The target was the protein-export chaperone SecB from Candidatus Coproplasma, possibly just one domain of it.

Target sequence: MKINFRGVGAEELSFKMNRVRLEPNARLDIKPQFSRQVRKVKDNDKLNFIALSLKVESTEAEPKPFDIHVTLVGTFEVEDVAAGSDQEREFVIEGTKLLFPYLRAAVTNLTASAYVAPLNLPVISGPIFPEDRDVYAFSVSGEDKLN

Starting nanobody (VHH), numbered sequentially along the chain: DVQLVESGGGLVQAGGSLRVSCAASGRTSSIAEMGWFRQAPGKEREFVAAIYLDGGRTYYADSVKGRFTISRDSAKNTVYLQMNSLKPEDTAVYYCAASKTERTYGSWNENSYQYWGQGTQVTVSS

Predicted complex (target, then binder):
Amino acid sequence: MKINFRGVGAEELSFKMNRVRLEPNARLDIKPQFSRQVRKVKDNDKLNFIALSLKVESTEAEPKPFDIHVTLVGTFEVEDVAAGSDQEREFVIEGTKLLFPYLRAAVTNLTASAYVAPLNLPVISGPIFPEDRDVYAFSVSGEDKLN
Amino acid sequence: DVQLVESGGGLVQAGGSLRVSCAASGRTSSIAEMGWFRQAPGKEREFVAAIYLDGGRTYYADSVKGRFTISRDSAKNTVYLQMNSLKPEDTAVYYCAASKTERTYGSWNENSYQYWGQGTQVTVSS
């Protein structure tokens, strides 16, 4: 499958400071939630978009000092990506890999711009989305088990 | 340049049925998808159902599958939501939304919709 990555833009860059009282020396476990979607334009089957999102939200059960919402939209030219096809799954997986470094940079820059300790997304040895695992495992033949 | 007008909301007893409608007008030729979202008091807006205007494929939130049916009348640029077996937890303002793009993979995101109606209240009494 040939994928032409044409560019990336921000749909949402949002940071909100919360008024949260934390115990002294409290440890914060910031675990972002990821989501994505494929969007197609009417009357142009070659033009495809991937929206890749990260969310950190303060809740009553897990209060956090801030809320973060980031959505980046990648523009791709790719052929024969029918809805529900194996080609769409391959496109989603490859497009996510292409977009993730931009998402990492956007999150780091956003938090740094807010004068808080920068949130640096970790280097992950496996896929960000569990449903991608079979493709990652096949691409890394001979991978040693981590568990 | 695209206006969406909902109608058909109201009060209904639990177990009852209601149909809401959304008429689209203006520059509708670029619309690829229409759908319904709902917002209960104090809650975030959530996806309910969507229909692709080309080919008519439909999608539903798990909470409404088997009870709600989305359909359209292409001659009138109107989308319908038939709501059956209504429960008190279905009480919300129902919003019509339209997008220039169709979602073909992944989670629903209200930010992908450019046009929104004013909403219509649906109240389900016990």

All structures were modelled, and every gain, loss or tie in binding came from calculation rather than measurement.

Round 1 combined S107P and N109T in the nanobody's CDR3, and predicted affinity increased. The backbone of S107 had formed hydrogen bonds with target R36 and Q37. Proline, which has no amide hydrogen to donate, kept only the Q37 bond. N109 had grazed target E11, Q37, R39, S53 and T71, while T109 brushed just Q37 and R39. Added contacts therefore did not explain the gain. Proline may have stiffened the loop in a useful shape, but neither mutation was tested alone. The double mutant became the parent sequence.

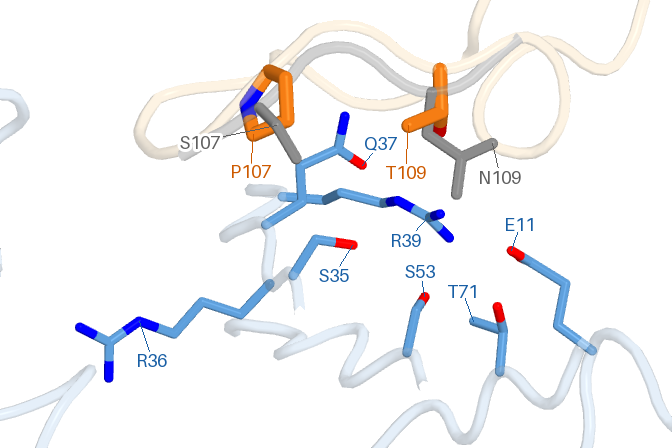
S107P and N109T with target residues including R36, Q37 and R39, showing old side chains in gray, new ones in orange and the target in blue. Each close-up shows one of several predicted models, with close polar atoms joined by dashes; a bond that most other predictions lack is treated as absent in the text.

In round 2, G106W and S112Y together scored far below the parent sequence. Both sites were in CDR3, where G106 had lightly touched target R36 and Q37, and S112 had rested against target R39. The variant could not be placed reliably on the target. Two large aromatic rings may have crowded a loop lying close to the target's strand, though either could have been responsible. Both were dropped.

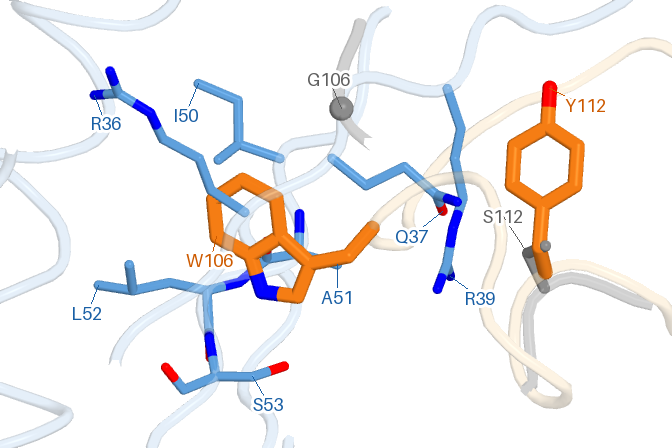
G106W and S112Y laid onto the earlier design's pose, with target residues including R36, Q37 and R39.

Round 3 tested R103N alone, and the predicted effect was positive. This CDR3 position lay against target Q37 both before and after, so the contacts did not reveal the cause. One plausible reading is that a long, positively charged arginine was a poor neighbor for a strand already carrying R36, R39 and K40. Asparagine is short and neutral but still polar. N103 was carried forward.

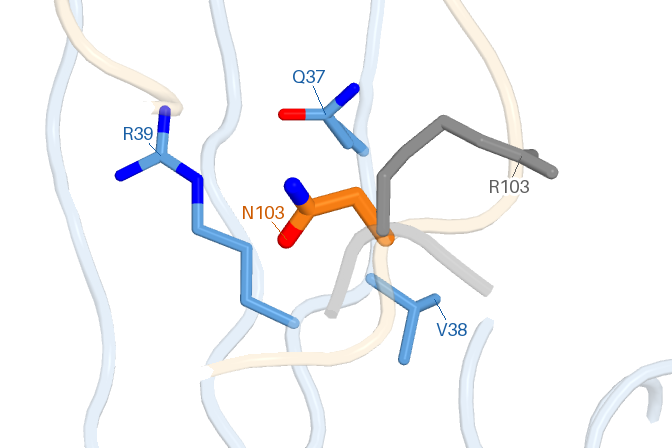
R103N beside target Q37, V38 and R39.

The round 4 pair, G106S and N111P, was predicted to be severely damaging. In the parent's CDR3, G106 had only skimmed target R36 and Q37, and N111 had only skimmed E11 and R39. With both replaced, no dependable binding mode emerged. Such faint contacts suggested a problem of loop shape, since glycine allows backbone angles that serine disfavors and proline restricts them sharply. The two effects could not be separated, and the parent was retained.

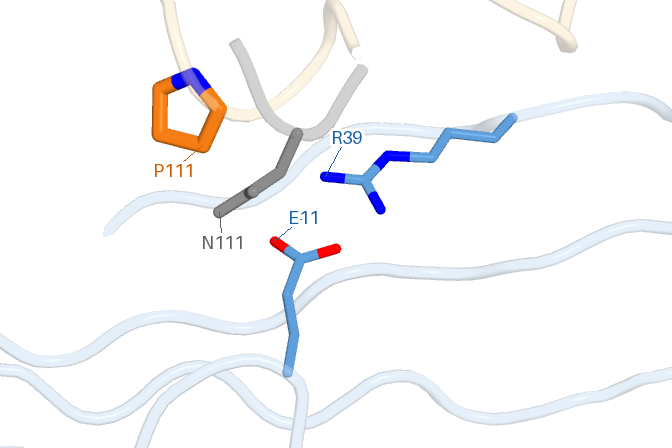
N111P with target E11 and R39.

Round 5 introduced I31E in CDR1 and T104E in CDR3, and predicted affinity decreased sharply. Binder I31 had made only glancing contact with target K42. T104 had been much more involved, pairing its backbone with target V38, lying against A83 and hydrogen bonding to E88. The variant's position on the target was uncertain. A glutamate at 104 would have put a negative charge near E88, which made it the likelier culprit, although I31E was not cleared. Neither was kept.

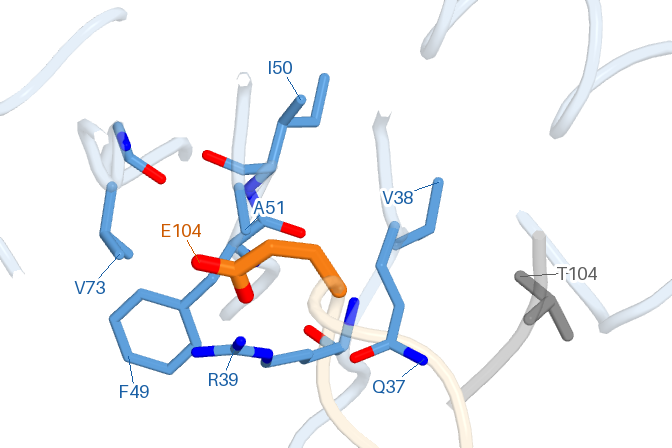
T104E laid onto the earlier design's pose, with target residues including Q37, V38, R39 and F49.

With N103D and N111S, both in CDR3, round 6 scored well below the parent sequence. N103 had sat against target Q37 and N111 at the fringe of E11 and R39, but the modelling gave no trustworthy complex for the variant. Aspartate is nearly the same shape as asparagine, but it is charged and its side chain cannot donate a hydrogen bond. That may have mattered, as may the shorter side chain at 111. The parent stayed unchanged.

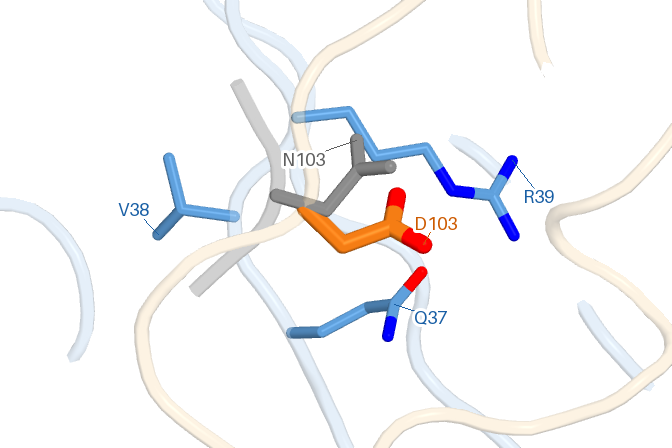
N103D near target Q37, V38 and R39.

Round 7 made the single CDR3 mutation T101W, which was predicted to be tolerated, scoring about level with the parent. Threonine had nestled against target R39, K40 and V41, whereas tryptophan retained only R39. Elsewhere, binder R57 gained contact with target A83, and binder Y105 with target R89. These gains may have offset the losses, and an indole ring can lie favorably along an arginine side chain. With no clear advantage, the parent kept T101.

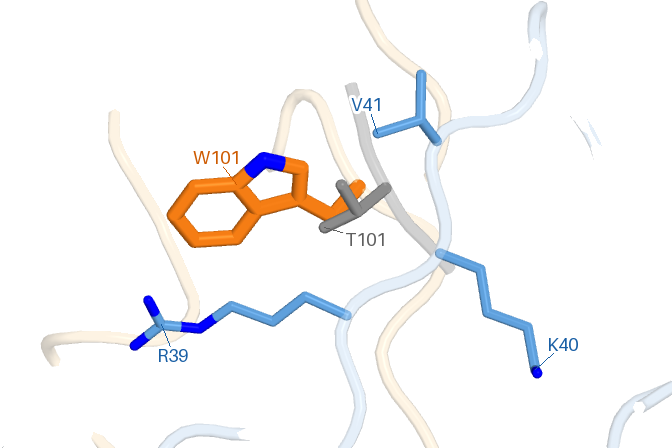
T101W alongside target R39, K40 and V41.

In round 8, I31T in CDR1 and E110D in CDR3 scored above the parent sequence. Where I31 had merely brushed target K42, T31 formed a backbone hydrogen bond to it. Position 110 had no persistent target contact as either glutamate or aspartate. A smaller, more polar residue at 31 may have let CDR1 settle closer to the lysine, but an indirect contribution from D110 could not be excluded. Both mutations entered the parent sequence.

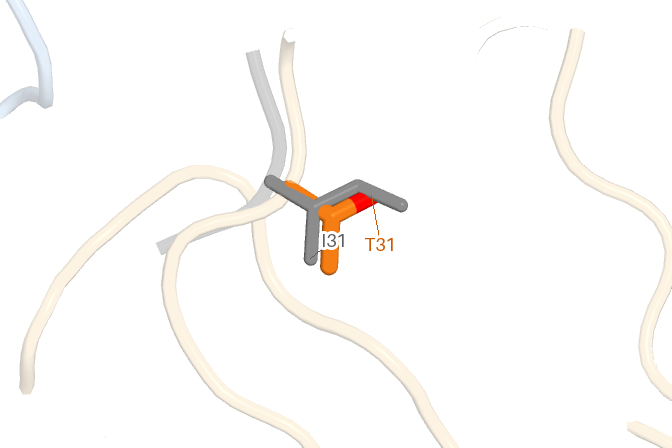
I31T, with no target residue close enough to be drawn.

For round 9, the mutations were S29N in CDR1 and G106K in CDR3, and the predicted effect was strongly negative. Binder S29 had made a backbone hydrogen bond to target K42, while G106 had sat at the edge of R36 and Q37. No convincing docked arrangement remained. Lysine would have brought positive charge near R36, but tryptophan and serine at 106 had also appeared in poor variants, so the loss of glycine was the simpler common explanation. S29N may have contributed too, and both were discarded.

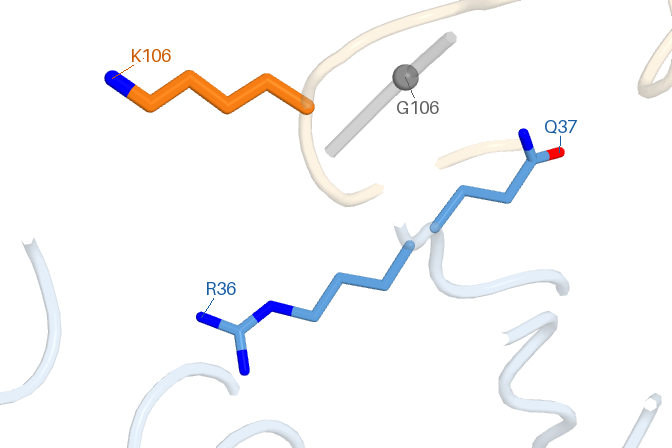
G106K next to target R36 and Q37.

Round 10 paired T101H with Y105E in CDR3, and predicted affinity fell steeply. T101 had contacted target R39, K40 and V41. Y105 had lain across V38 on the strand and E88 and V92 on a helix. The variant had no well-defined placement. Glutamate would have removed an aromatic ring from a partly hydrophobic patch and set a like charge beside E88. That seemed a sufficient cause, though histidine's share was unknown. The parent was kept.

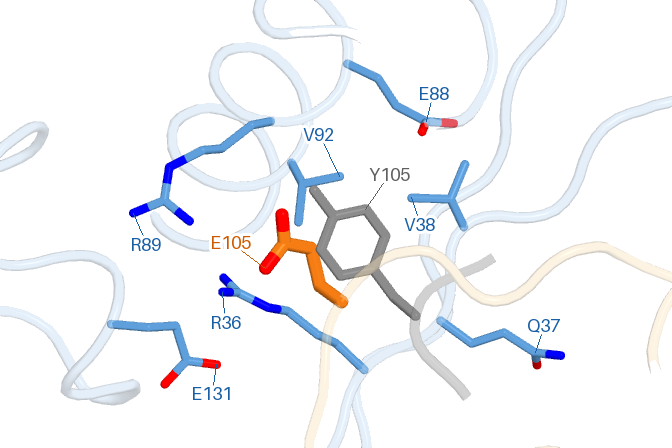
Y105E with target residues including V38, E88, R89 and V92.

T104R, alone in round 11, was predicted to be highly damaging. The parent's CDR3 threonine had paired its backbone with target V38, fitted against A83 and E88, and hydrogen bonded to E88. With arginine, the complex could no longer be modelled with confidence, even though a positive charge near E88 might look attractive. Taken with the T104E variant, this suggested a snug site that suits a short hydroxyl-bearing residue better than a long side chain of either charge. T104 stayed.

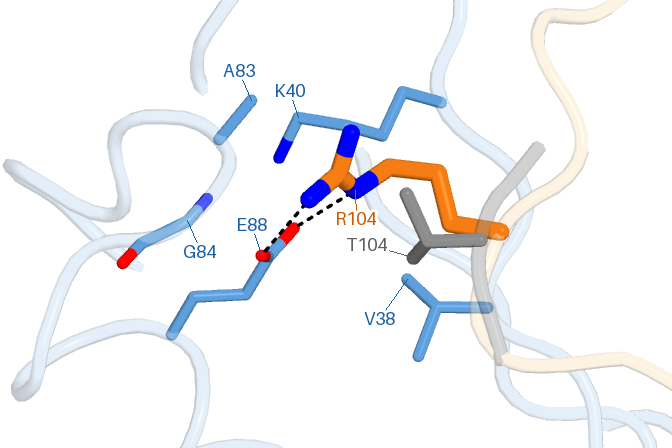
T104R among target V38, K40, A83, G84 and E88.

Round 12 combined T101V with the reversion P107S, both in CDR3, and scored far below the parent. Valine kept contact with target R39 but lost K40 and V41. S107 regained the backbone hydrogen bond to target R36 and held the one to Q37, but gave up proline's contact with S35. Binder T104 shifted its packing from E88 to K40, and binder A32 lost K42. Framework E44 gained a salt bridge to target K55 but also approached the like-charged E57.

The restored backbone bond was evidently not enough, and the scattered changes suggested that the nanobody had shifted on the target. The blame could not be divided between the mutations, and neither was adopted.

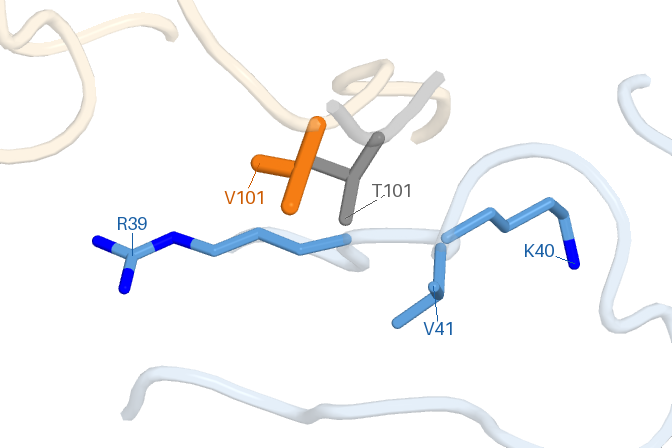
T101V against target R39, K40 and V41.

In round 13, the CDR3 mutations N103Q and Y105L caused a large decrease in predicted affinity. Q103 still lay against target Q37. L105 kept V38 and V92 and added a backbone hydrogen bond with V38, but lacked tyrosine's contact with E88. Binder T104 again traded packing against E88 for K40, while binder T101 lost V41 and binder N111 lost E11. Leucine may have served the hydrophobic part of the site without reaching as far as tyrosine, although the longer Q103 could also have moved the loop. The parent was retained.

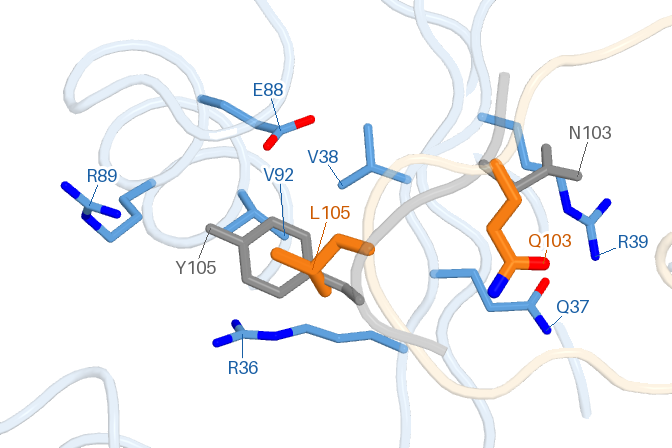
Y105L and N103Q with target residues including Q37, V38, E88 and V92.

Round 14 tried S30L in CDR1 with G106Y in CDR3, and the predicted effect was heavily negative. Binder S30 had been in marginal contact with target K42, as had G106 with R36 and Q37. The variant found no reliable seat on the target. Small, charged and aromatic replacements for G106 had now all accompanied large losses. That pointed to a need for glycine's flexibility or minimal size, although each had come with a second mutation. This pair was also dropped.

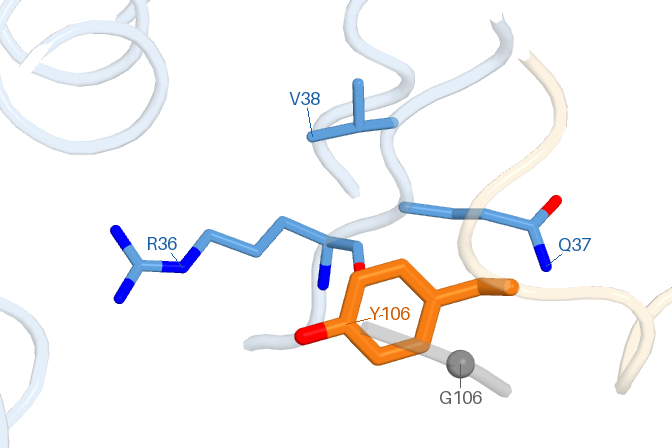
G106Y laid onto the earlier design's pose, beside target R36, Q37 and V38.

R57G in CDR2 and N103L in CDR3 made up round 15, which scored much lower than the parent sequence. Binder R57 had grazed target A83 and G84, and glycine made no lasting contact. L103 still rested against target Q37. Binder T101 gained contact with F49, Y105 a backbone bond with V38, and T109 a hydrogen bond to Q37, yet T104 lost its packing against E88. That same loss had occurred in rounds 12 and 13, so it may have mattered more than the gains. Which mutation caused it was unresolved, and neither was kept.

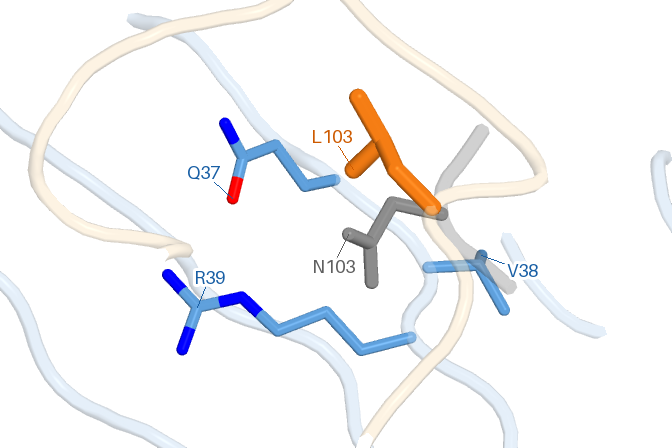
N103L by target Q37, V38 and R39.

Round 16 tested T101S by itself, and predicted affinity dropped greatly. Threonine at this CDR3 position had touched target R39, K40 and V41, but the serine variant yielded no credible complex. Serine keeps the hydroxyl and lacks only a methyl group. Since tryptophan had been tolerated, the position seemed to need some nonpolar bulk against the strand, though the valine and histidine variants showed that bulk alone did not guarantee a good design. T101 remained.

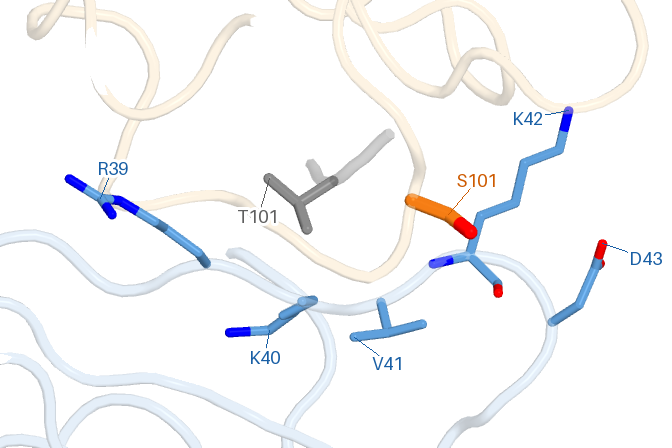
T101S laid onto the earlier design's pose, with target R39 through D43.

The single CDR3 mutation Y105K in round 17 was predicted to be very damaging. Tyrosine had covered target V38, E88 and V92, and with lysine the binding geometry became uncertain. Lysine could in principle have paired with E88, but a flexible, charged chain was probably a poor substitute for a broad ring over the valines. The parent kept Y105.

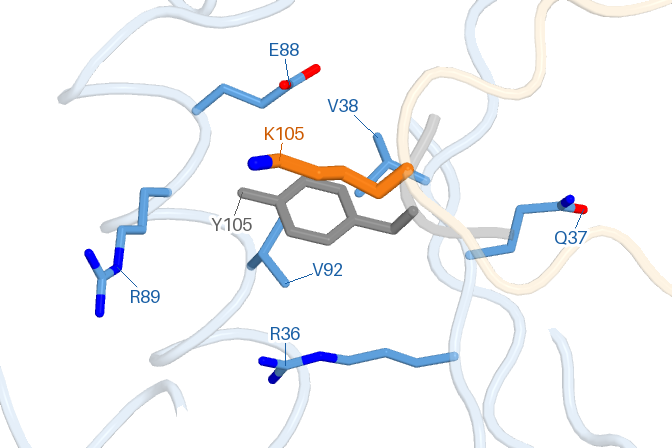
Y105K with target residues including V38, E88, R89 and V92.

Round 18 brought together A32R in CDR1 and Y105F in CDR3, and scored far below the parent. Binder A32 had sat against target K42, and Y105 against V38, E88 and V92. The variant could not be docked convincingly. Arginine would have placed bulk and positive charge next to K42, while phenylalanine would have kept the ring but lost the hydroxyl. Either could explain the result, so the hydroxyl's importance remained open. Neither mutation was carried forward.

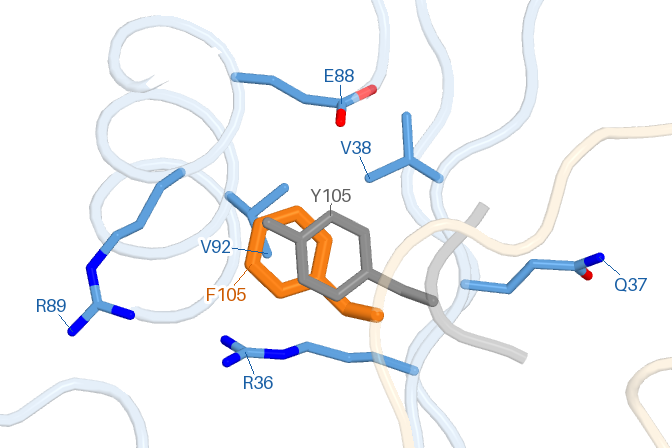
Y105F with target residues including V38, E88, R89 and V92.

The best design overall was the parent sequence established in round 8, carrying I31T, R103N, S107P, N109T and E110D. It scored far above the starting nanobody, and its interface was predicted with confidence.

Final sequence: DVQLVESGGGLVQAGGSLRVSCAASGRTSSTAEMGWFRQAPGKEREFVAAIYLDGGRTYYADSVKGRFTISRDSAKNTVYLQMNSLKPEDTAVYYCAASKTENTYGPWTDNSYQYWGQGTQVTVSS

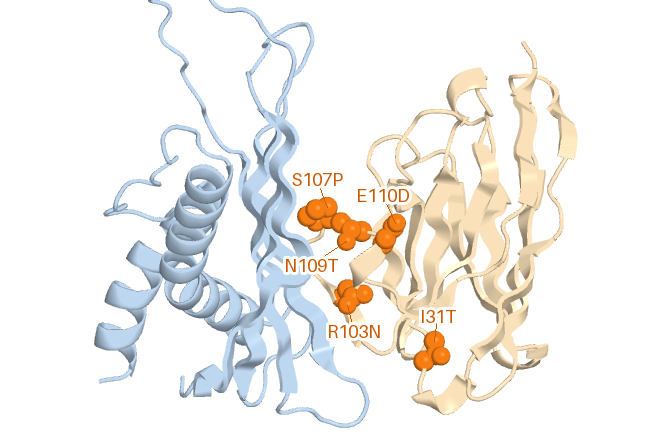
The whole final complex, with the target in pale blue, the binder in pale orange and the side chains that differ from the start as orange spheres.

For this target, the predictions favored a CDR3 laid along the strand from S35 to V41, with backbone hydrogen bonds from binder E102 to K40, T104 to V38 and P107 to Q37. They favored threonine at 104 to engage target A83 and E88, and tyrosine at 105 to cover V38, E88 and V92. Position 101 did well with threonine or tryptophan against R39, and 103 with a short, neutral asparagine beside Q37. Glycine at 106 and proline at 107 were also favored, though only paired mutations supported them. Around this core, the small CDR1 residues S29, T31 and A32 met target K42, while binder Y52 touched A83, N111 touched E11 and S112 hydrogen bonded to Q37.

The clearest predicted liabilities, each seen in isolation, were serine at 101, arginine at 104 and lysine at 105, with a smaller penalty for arginine at 103. More tentatively, the predictions argued against acidic residues at 103 to 105, any replacement of G106, and changes that loosened T104 from target E88, even when new contacts appeared elsewhere.